The starting design is a 94-residue helical minibinder set against an acyl carrier protein from Kitasatospora. Every structure here is predicted, and each binding outcome is computed from the modelled interface rather than measured.

Target: MTDIASEQIPDVISQLVNLIAPTKKDRIGPDTKLVSELGYHSLAMVQMGLTLEDVFEFDGLPQERASALETVQEITDLVRELLDEGEGVLPTVDHLQSIVVPLGGDWPPAS

Starting design: SKEEMKAKFKKLRKLVKEIVKKFPDAEKNLSKEVVDSVLEAREEVFGKDNPLVKIAREVFEKHKKGEKLSKEERRLLRTLKSRDRRLIRKAKNQ

Co-folded model of the target and the binder:
Amino acid sequence: MTDIASEQIPDVISQLVNLIAPTKKDRIGPDTKLVSELGYHSLAMVQMGLTLEDVFEFDGLPQERASALETVQEITDLVRELLDEGEGVLPTVDHLQSIVVPLGGDWPPAS
Amino acid sequence: SKEEMKAKFKKLRKLVKEIVKKFPDAEKNLSKEVVDSVLEAREEVFGKDNPLVKIAREVFEKHKKGEKLSKEERRLLRTLKSRDRRLIRKAKNQ
Repeated sequence: MTDIASEQIPDVISQLVNLIAPTKKDRIGPDTKLVSELGYHSLAMVQMGLTLEDVFEFDGLPQERASALETVQEITDLVRELLDEGEGVLPTVDHLQSIVVPLGGDWPPAS
Repeated sequence: SKEEMKAKFKKLRKLVKEIVKKFPDAEKNLSKEVVDSVLEAREEVFGKDNPLVKIAREVFEKHKKGEKLSKEERRLLRTLKSRDRRLIRKAKNQ
């Protein structure tokens, strides 16, 4: 059984961000903005937070920090910080797939 | 703070443990009654005005009434149930 490697976290975050985004983009980079570029509104922000908790098995994200996220890189940094502190776990591929498929995607991305 | 959040989640798990006693098969059968009870526990611990709690209640009430949910609301409800199932599992194992 293969776990997601920590080096893959940016790719995982990018896929989740795009799958949840009201406005889809072909390319998402670390500086991509959630609201102004991807159309994130409050429901999408909540969905993103809950999805991160589910994927990485966090007990809960700090809501003030989660609501203040502006860019894709900031999400990646938050996830890495929490994992470095011993919160949550890196998912198995199967676990990630179980979350990504209902969102309309596939891991690794088909294209 | 980090300590405040840890205390809140400890309280939440304690409340969920009581829910599991009332609904022993809750993890496998996440009925509307179980989801409502867990949401009530989250409201007690985090407050009804907490943004996540408030949105969860709004979407769940639409679901209970049989109102049509948007694609985004259905997606959120699915994710909320997944989170509840994991919380129930953790509370059972304590």

Binder helix 4 makes most of the contacts. Its L76 and L80, with L52 and I55 of helix 3, cover a nonpolar patch formed by target L43, V46 and L50. Binder T79 and S82 hydrogen-bond to target Q47 and D54 respectively, while binder R13, R83, R86 and K90 form salt bridges along an acidic stretch comprising target E53, D54 and D59. Each round edits the working design, the best binder so far.

Round 1 pairs F9→K in helix 1, where phenylalanine rests against target D59 and G60, with T79→H, where threonine bonds to target Q47 and touches L50. Computed binding drops sharply, and neither edit is kept. K9 bonds to the backbone of target D59, and H79 bonds to target D54 instead of Q47. Histidine may fit poorly in threonine's small space, though either edit could be responsible.

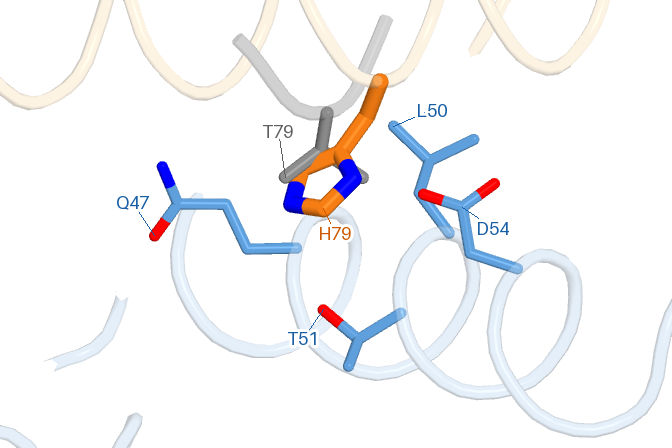
T79→H beside target Q47, L50 and D54, with the old side chain gray, the new one orange and target residues blue. Throughout, dashed lines are the polar contacts of just the one model drawn; the text goes by what most predictions agree on, which may be fewer bonds.

Round 2 tries F9→M, again at target D59 and G60, with R78→F, whose arginine lies against target P102. Predicted binding is about the same, so the working design stands. M9 keeps target D59 and F78 keeps target P102, suggesting that these contacts need no particular side chain.

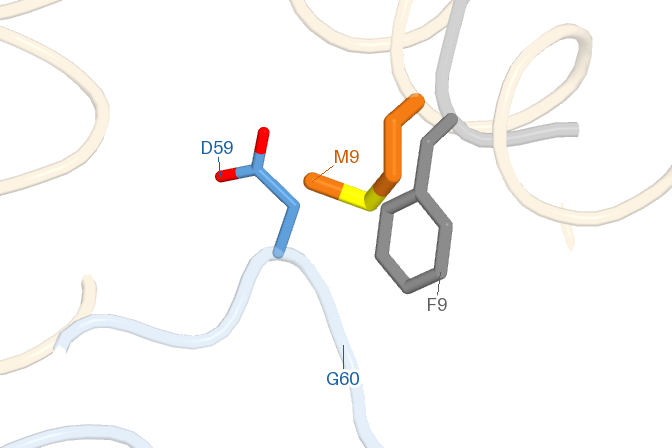
F9→M beside target D59 and G60.

Round 3 combines N50→Y in helix 3 with R83→M. The asparagine only grazes target Q63, while the arginine touches target L50 and forms a salt bridge with E53. The pair is predicted to strengthen binding and is carried forward. Y50 settles against target Q63, M83 lies along target E53 and D54, and binder K6 pairs with target E87. Added packing may outweigh the lost bridge, but neither edit can be credited alone.

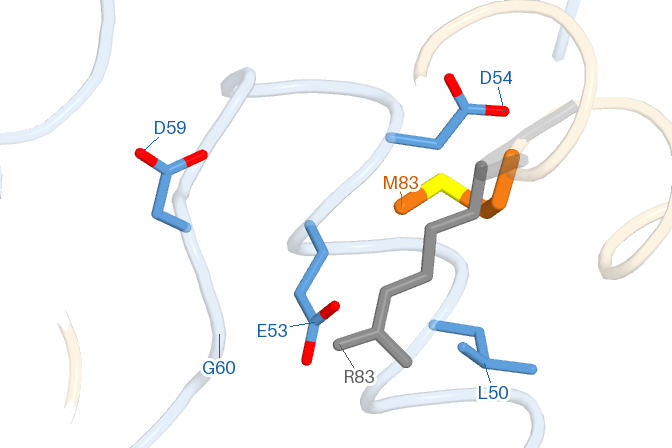
R83→M beside target L50, E53 and D54.

Round 4 makes F23→Y at a loop position with no lasting target contact. Computed binding holds level, and the edit is dropped. Tyrosine makes no steady contact either, so its hydroxyl presumably adds nothing to the interface.

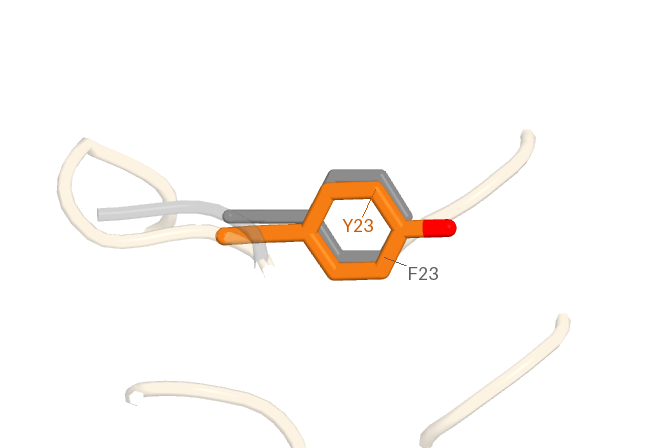
F23→Y, with no target residue near enough to draw.

Round 5 introduces K2→E and L76→K. K2 brushes target E85 and E87, and L76 nestles among target L43, V46 and Q47. The variant is expected to be a far weaker binder and is discarded. It cannot be placed reliably on the target, so its contacts are unknown. Burying a charge in the nonpolar patch is a plausible cost, as is bringing glutamate near other acids.

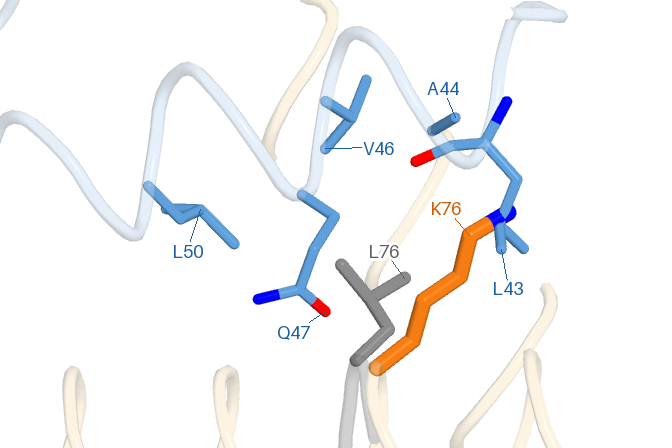
L76→K laid onto the earlier pose, beside target L43, V46, Q47 and L50.

Round 6 tests L52→I, where leucine touches target V46 and L50. Predicted binding hardly moves, and leucine stays. Isoleucine reaches the same residues, as seems reasonable for an equally sized nonpolar side chain.

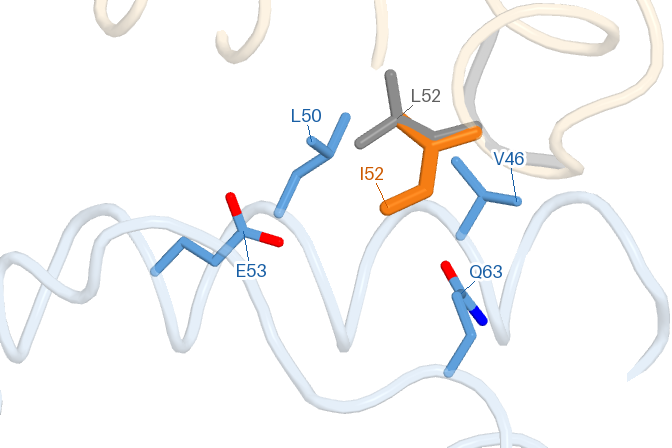
L52→I beside target V46 and L50.

Round 7 applies Y50→N and P51→F. The tyrosine rests on target Q63, and the proline skims target V46. This variant is predicted to bind more weakly and is set aside. F51 gains contact with target S42 and V46, but N50 scarcely reaches target Q63, and binder L52 and I55 lose some packing. Removing tyrosine may be the cost, or phenylalanine may displace its neighbours.

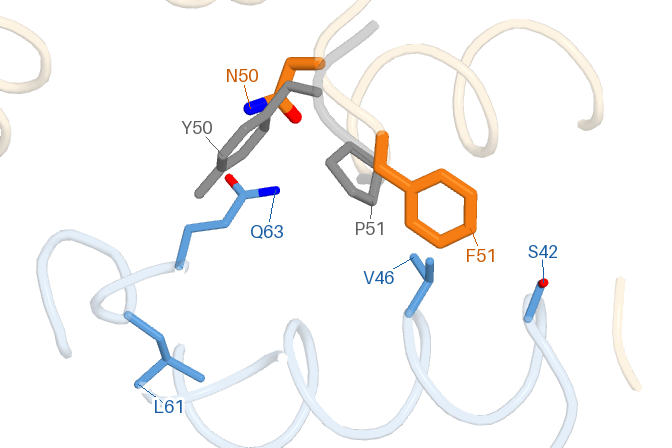
P51→F and Y50→N beside target S42, V46 and Q63.

Round 8 shortens a helix 4 side chain with R75→S. The arginine bonds to the backbone of target L19 and I20 and touches I20, Q47 and L103. Computed binding is essentially unchanged, and arginine remains. Serine makes only glancing contact with target Q47 and L103, so the arginine's interactions apparently contribute little overall.

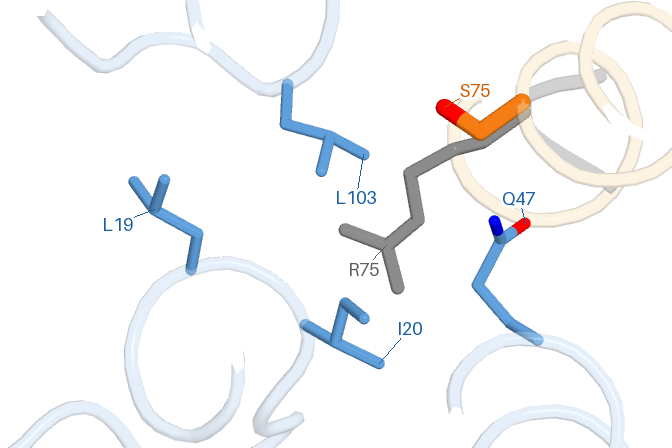
R75→S beside target L19, I20, Q47 and L103.

Round 9 joins F9→Y, at target D59 and G60, with I55→F, where isoleucine covers target S42, L43 and V46. The result is expected to bind about as well and is not adopted. Y9 adds a hydrogen bond to target E53, and F55 keeps isoleucine's partners. Packing elsewhere is both gained and lost, and the changes may cancel.

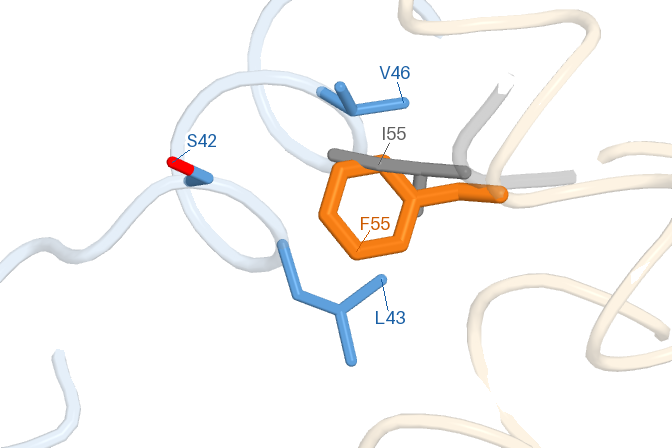
I55→F beside target S42, L43 and V46.

Round 10 edits helix 4 with E72→I and S82→H. The glutamate lies against target L43, and the serine bonds to target D54. Computed binding falls steeply, and both are dropped. Each new residue keeps the old partner, and H82 also reaches target I99, although binder Y50 loses target Q63 and binder I55 loses target S42. These contacts do not clearly explain so large a fall.

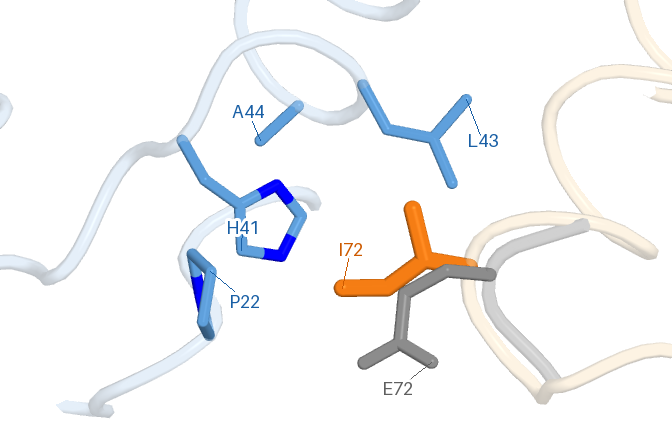
E72→I beside target H41, L43 and A44.

Round 11 brings L52→A and I55→K to helix 3, where the old residues together cover target S42, L43, V46 and L50. The pair is predicted to weaken binding greatly and is rejected. A52 hardly reaches target V46 and L50, while K55 lies against target L43 and V46. The likely reason is less nonpolar cover, a charge beside a greasy surface, or both.

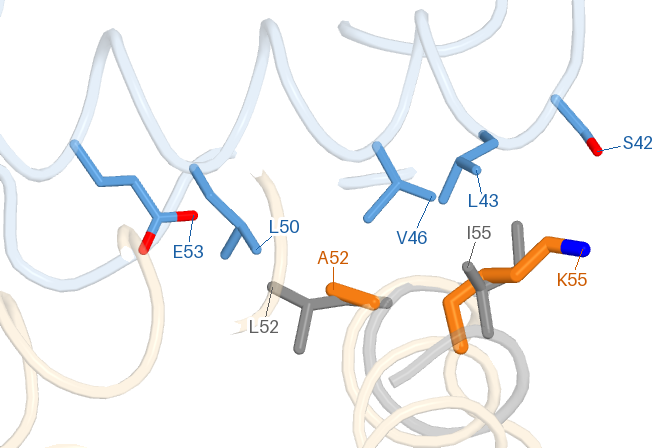
I55→K and L52→A beside target L43, V46 and L50.

Round 12 makes S82→D and R86→A. S82 bonds to target D54, and R86 forms a salt bridge with that residue, bonds to the backbone of target E53 and touches E57. Predicted binding is much weaker, so the working design is unchanged. No dependable arrangement of the complex emerges. Adding a negative charge while removing a positive one probably repels this acidic stretch.

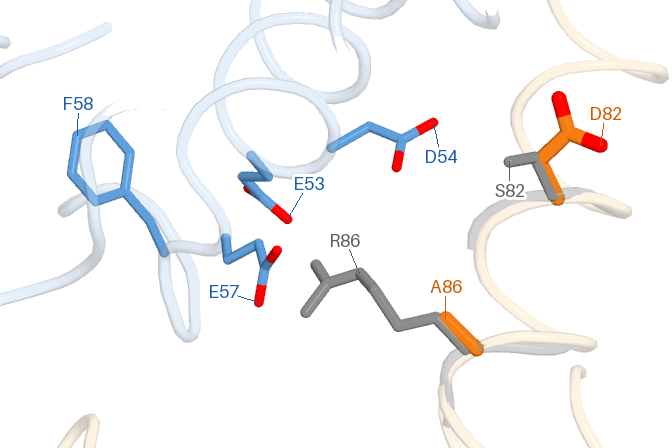
R86→A and S82→D laid onto the earlier pose, beside target E53, D54 and E57.

Round 13 tries I55→H, replacing the isoleucine on target S42, L43 and V46. The variant is predicted to bind more tightly and becomes the working design. Histidine keeps those contacts and adds a hydrogen bond to target S42. It may suit the rim of the patch by combining packing with a polar group, which phenylalanine lacks, while avoiding lysine's full charge.

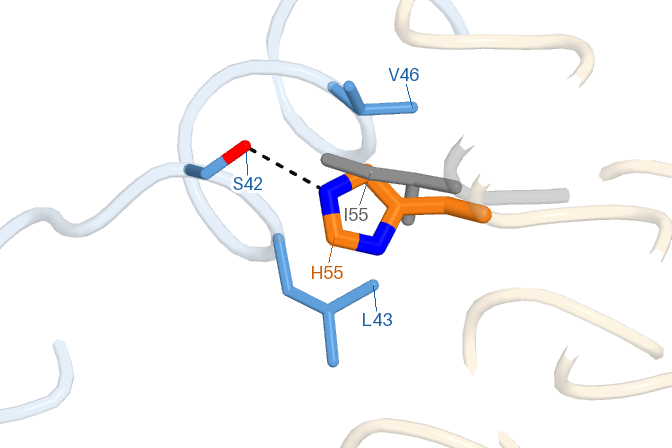
I55→H beside target S42, L43 and V46.

Round 14 tests F9→R at the contact with target D59 and G60. Computed binding stays about level, and phenylalanine is retained. R9 touches target D59 and forms a salt bridge with E87, but binder H55 loses its bond to target S42, perhaps offsetting the gain.

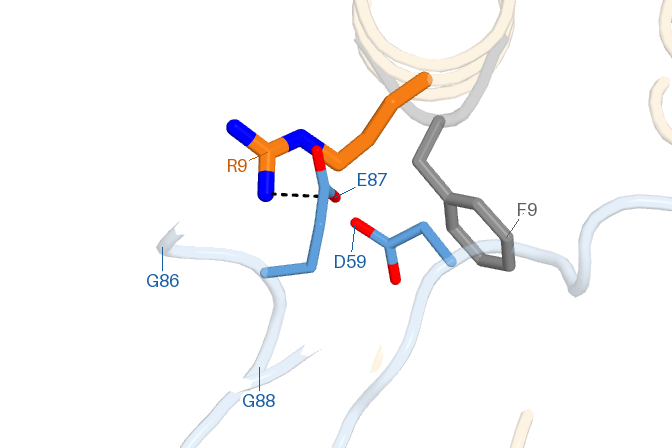
F9→R beside target D59 and E87, with the old binder laid onto the new pose.

Round 15 combines A7→E in helix 1 with D84→L in helix 4, where neither old residue has a steady target partner. Computed binding goes up, and both edits are carried forward. The new residues also lack steady partners, but binder K2, F9 and L12 gain contact with target E85, E87 and D59 respectively. Helix 1 may settle differently, though no direct contact explains the gain.

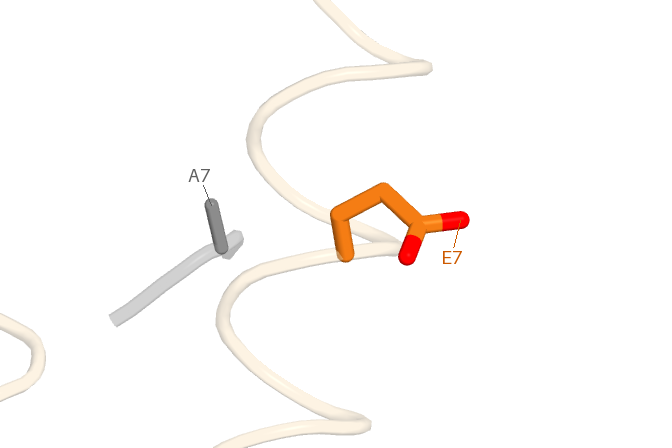
A7→E, with the old binder laid onto the new pose and no target residue near enough to draw.

Round 16 pairs F46→K in helix 2 with R75→L. F46 lies across target D59, G60 and L61 and shares a backbone hydrogen bond with Q63, while binder R75 touches target Q47 and L103. The variant is expected to be a much weaker binder and is discarded. L75 keeps those contacts, whereas K46 trades its packing for a salt bridge to target E53 and a bond to the D59 backbone. Since position 75 earlier tolerated serine, losing the aromatic ring is the likelier cause.

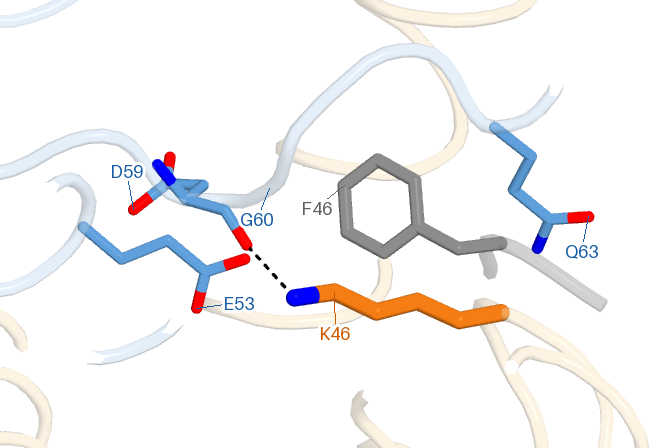
F46→K beside target E53, D59, G60 and Q63, with the old binder laid onto the new pose.

Round 17 makes L52→W and L76→N. L52 touches target V46 and L50, and binder L76 touches target V46 and Q47. The edits are predicted to weaken binding severely and are not kept. W52 moves over to target M45, G49, L61 and A66, and N76 forms hydrogen bonds to target Q47 and the L43 backbone. These contacts apparently cannot replace the two leucines' fit on the nonpolar patch.

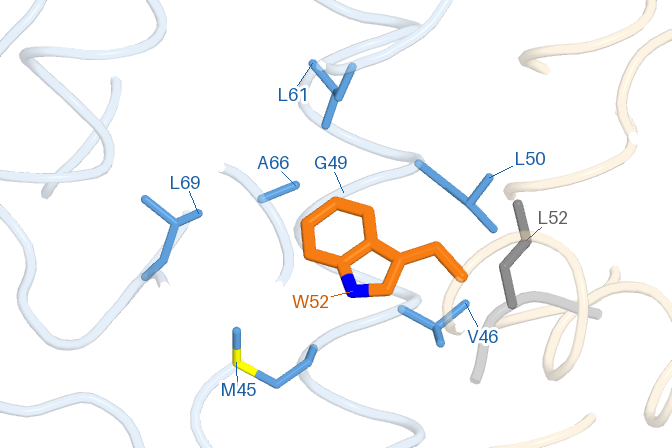
L52→W beside target M45, V46, G49, L50, L61 and A66.

The best design overall is the one from round 15, carrying A7→E, N50→Y, I55→H, R83→M and D84→L. It is predicted to bind far more tightly than the start, and its interface is modelled with confidence.

Final design: SKEEMKEKFKKLRKLVKEIVKKFPDAEKNLSKEVVDSVLEAREEVFGKDYPLVKHAREVFEKHKKGEKLSKEERRLLRTLKSMLRRLIRKAKNQ

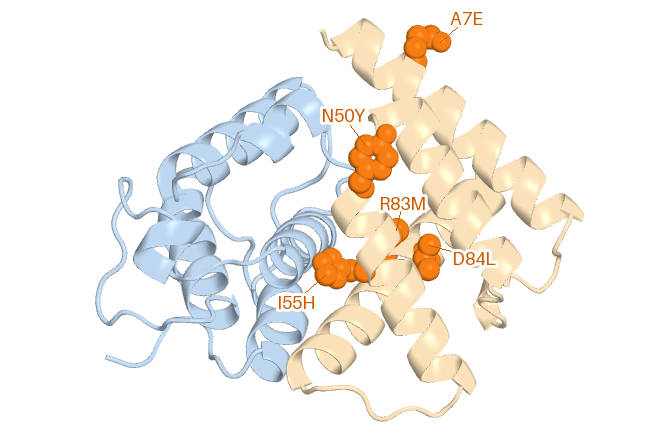
The final complex, with the target pale blue, the binder pale orange and side chains that differ from the start as orange spheres.

The predictions favor medium-sized nonpolar side chains at binder positions 52 and 76, alongside L80 and M83, over target V46 and L50. At the rim they favor binder H55, which both packs and bonds to target S42. Evidence from paired edits also supports aromatic residues at binder 46, against target D59 to L61, and at binder 50, as well as small hydrogen-bonding residues at 79 and 82, facing target Q47 and D54. Binder E7 and L84 help as a pair, apparently indirectly. The target's acidic stretch is met by binder R13, R42, R86 and K90, while binder positions 9, 23, 75 and 78 appear more forgiving.

The predictions argue against charging the nonpolar contacts, greatly shrinking or enlarging binder residue 52, or making the binder more negative opposite target D54. A new hydrogen bond or salt bridge seems most useful when the packing around it survives.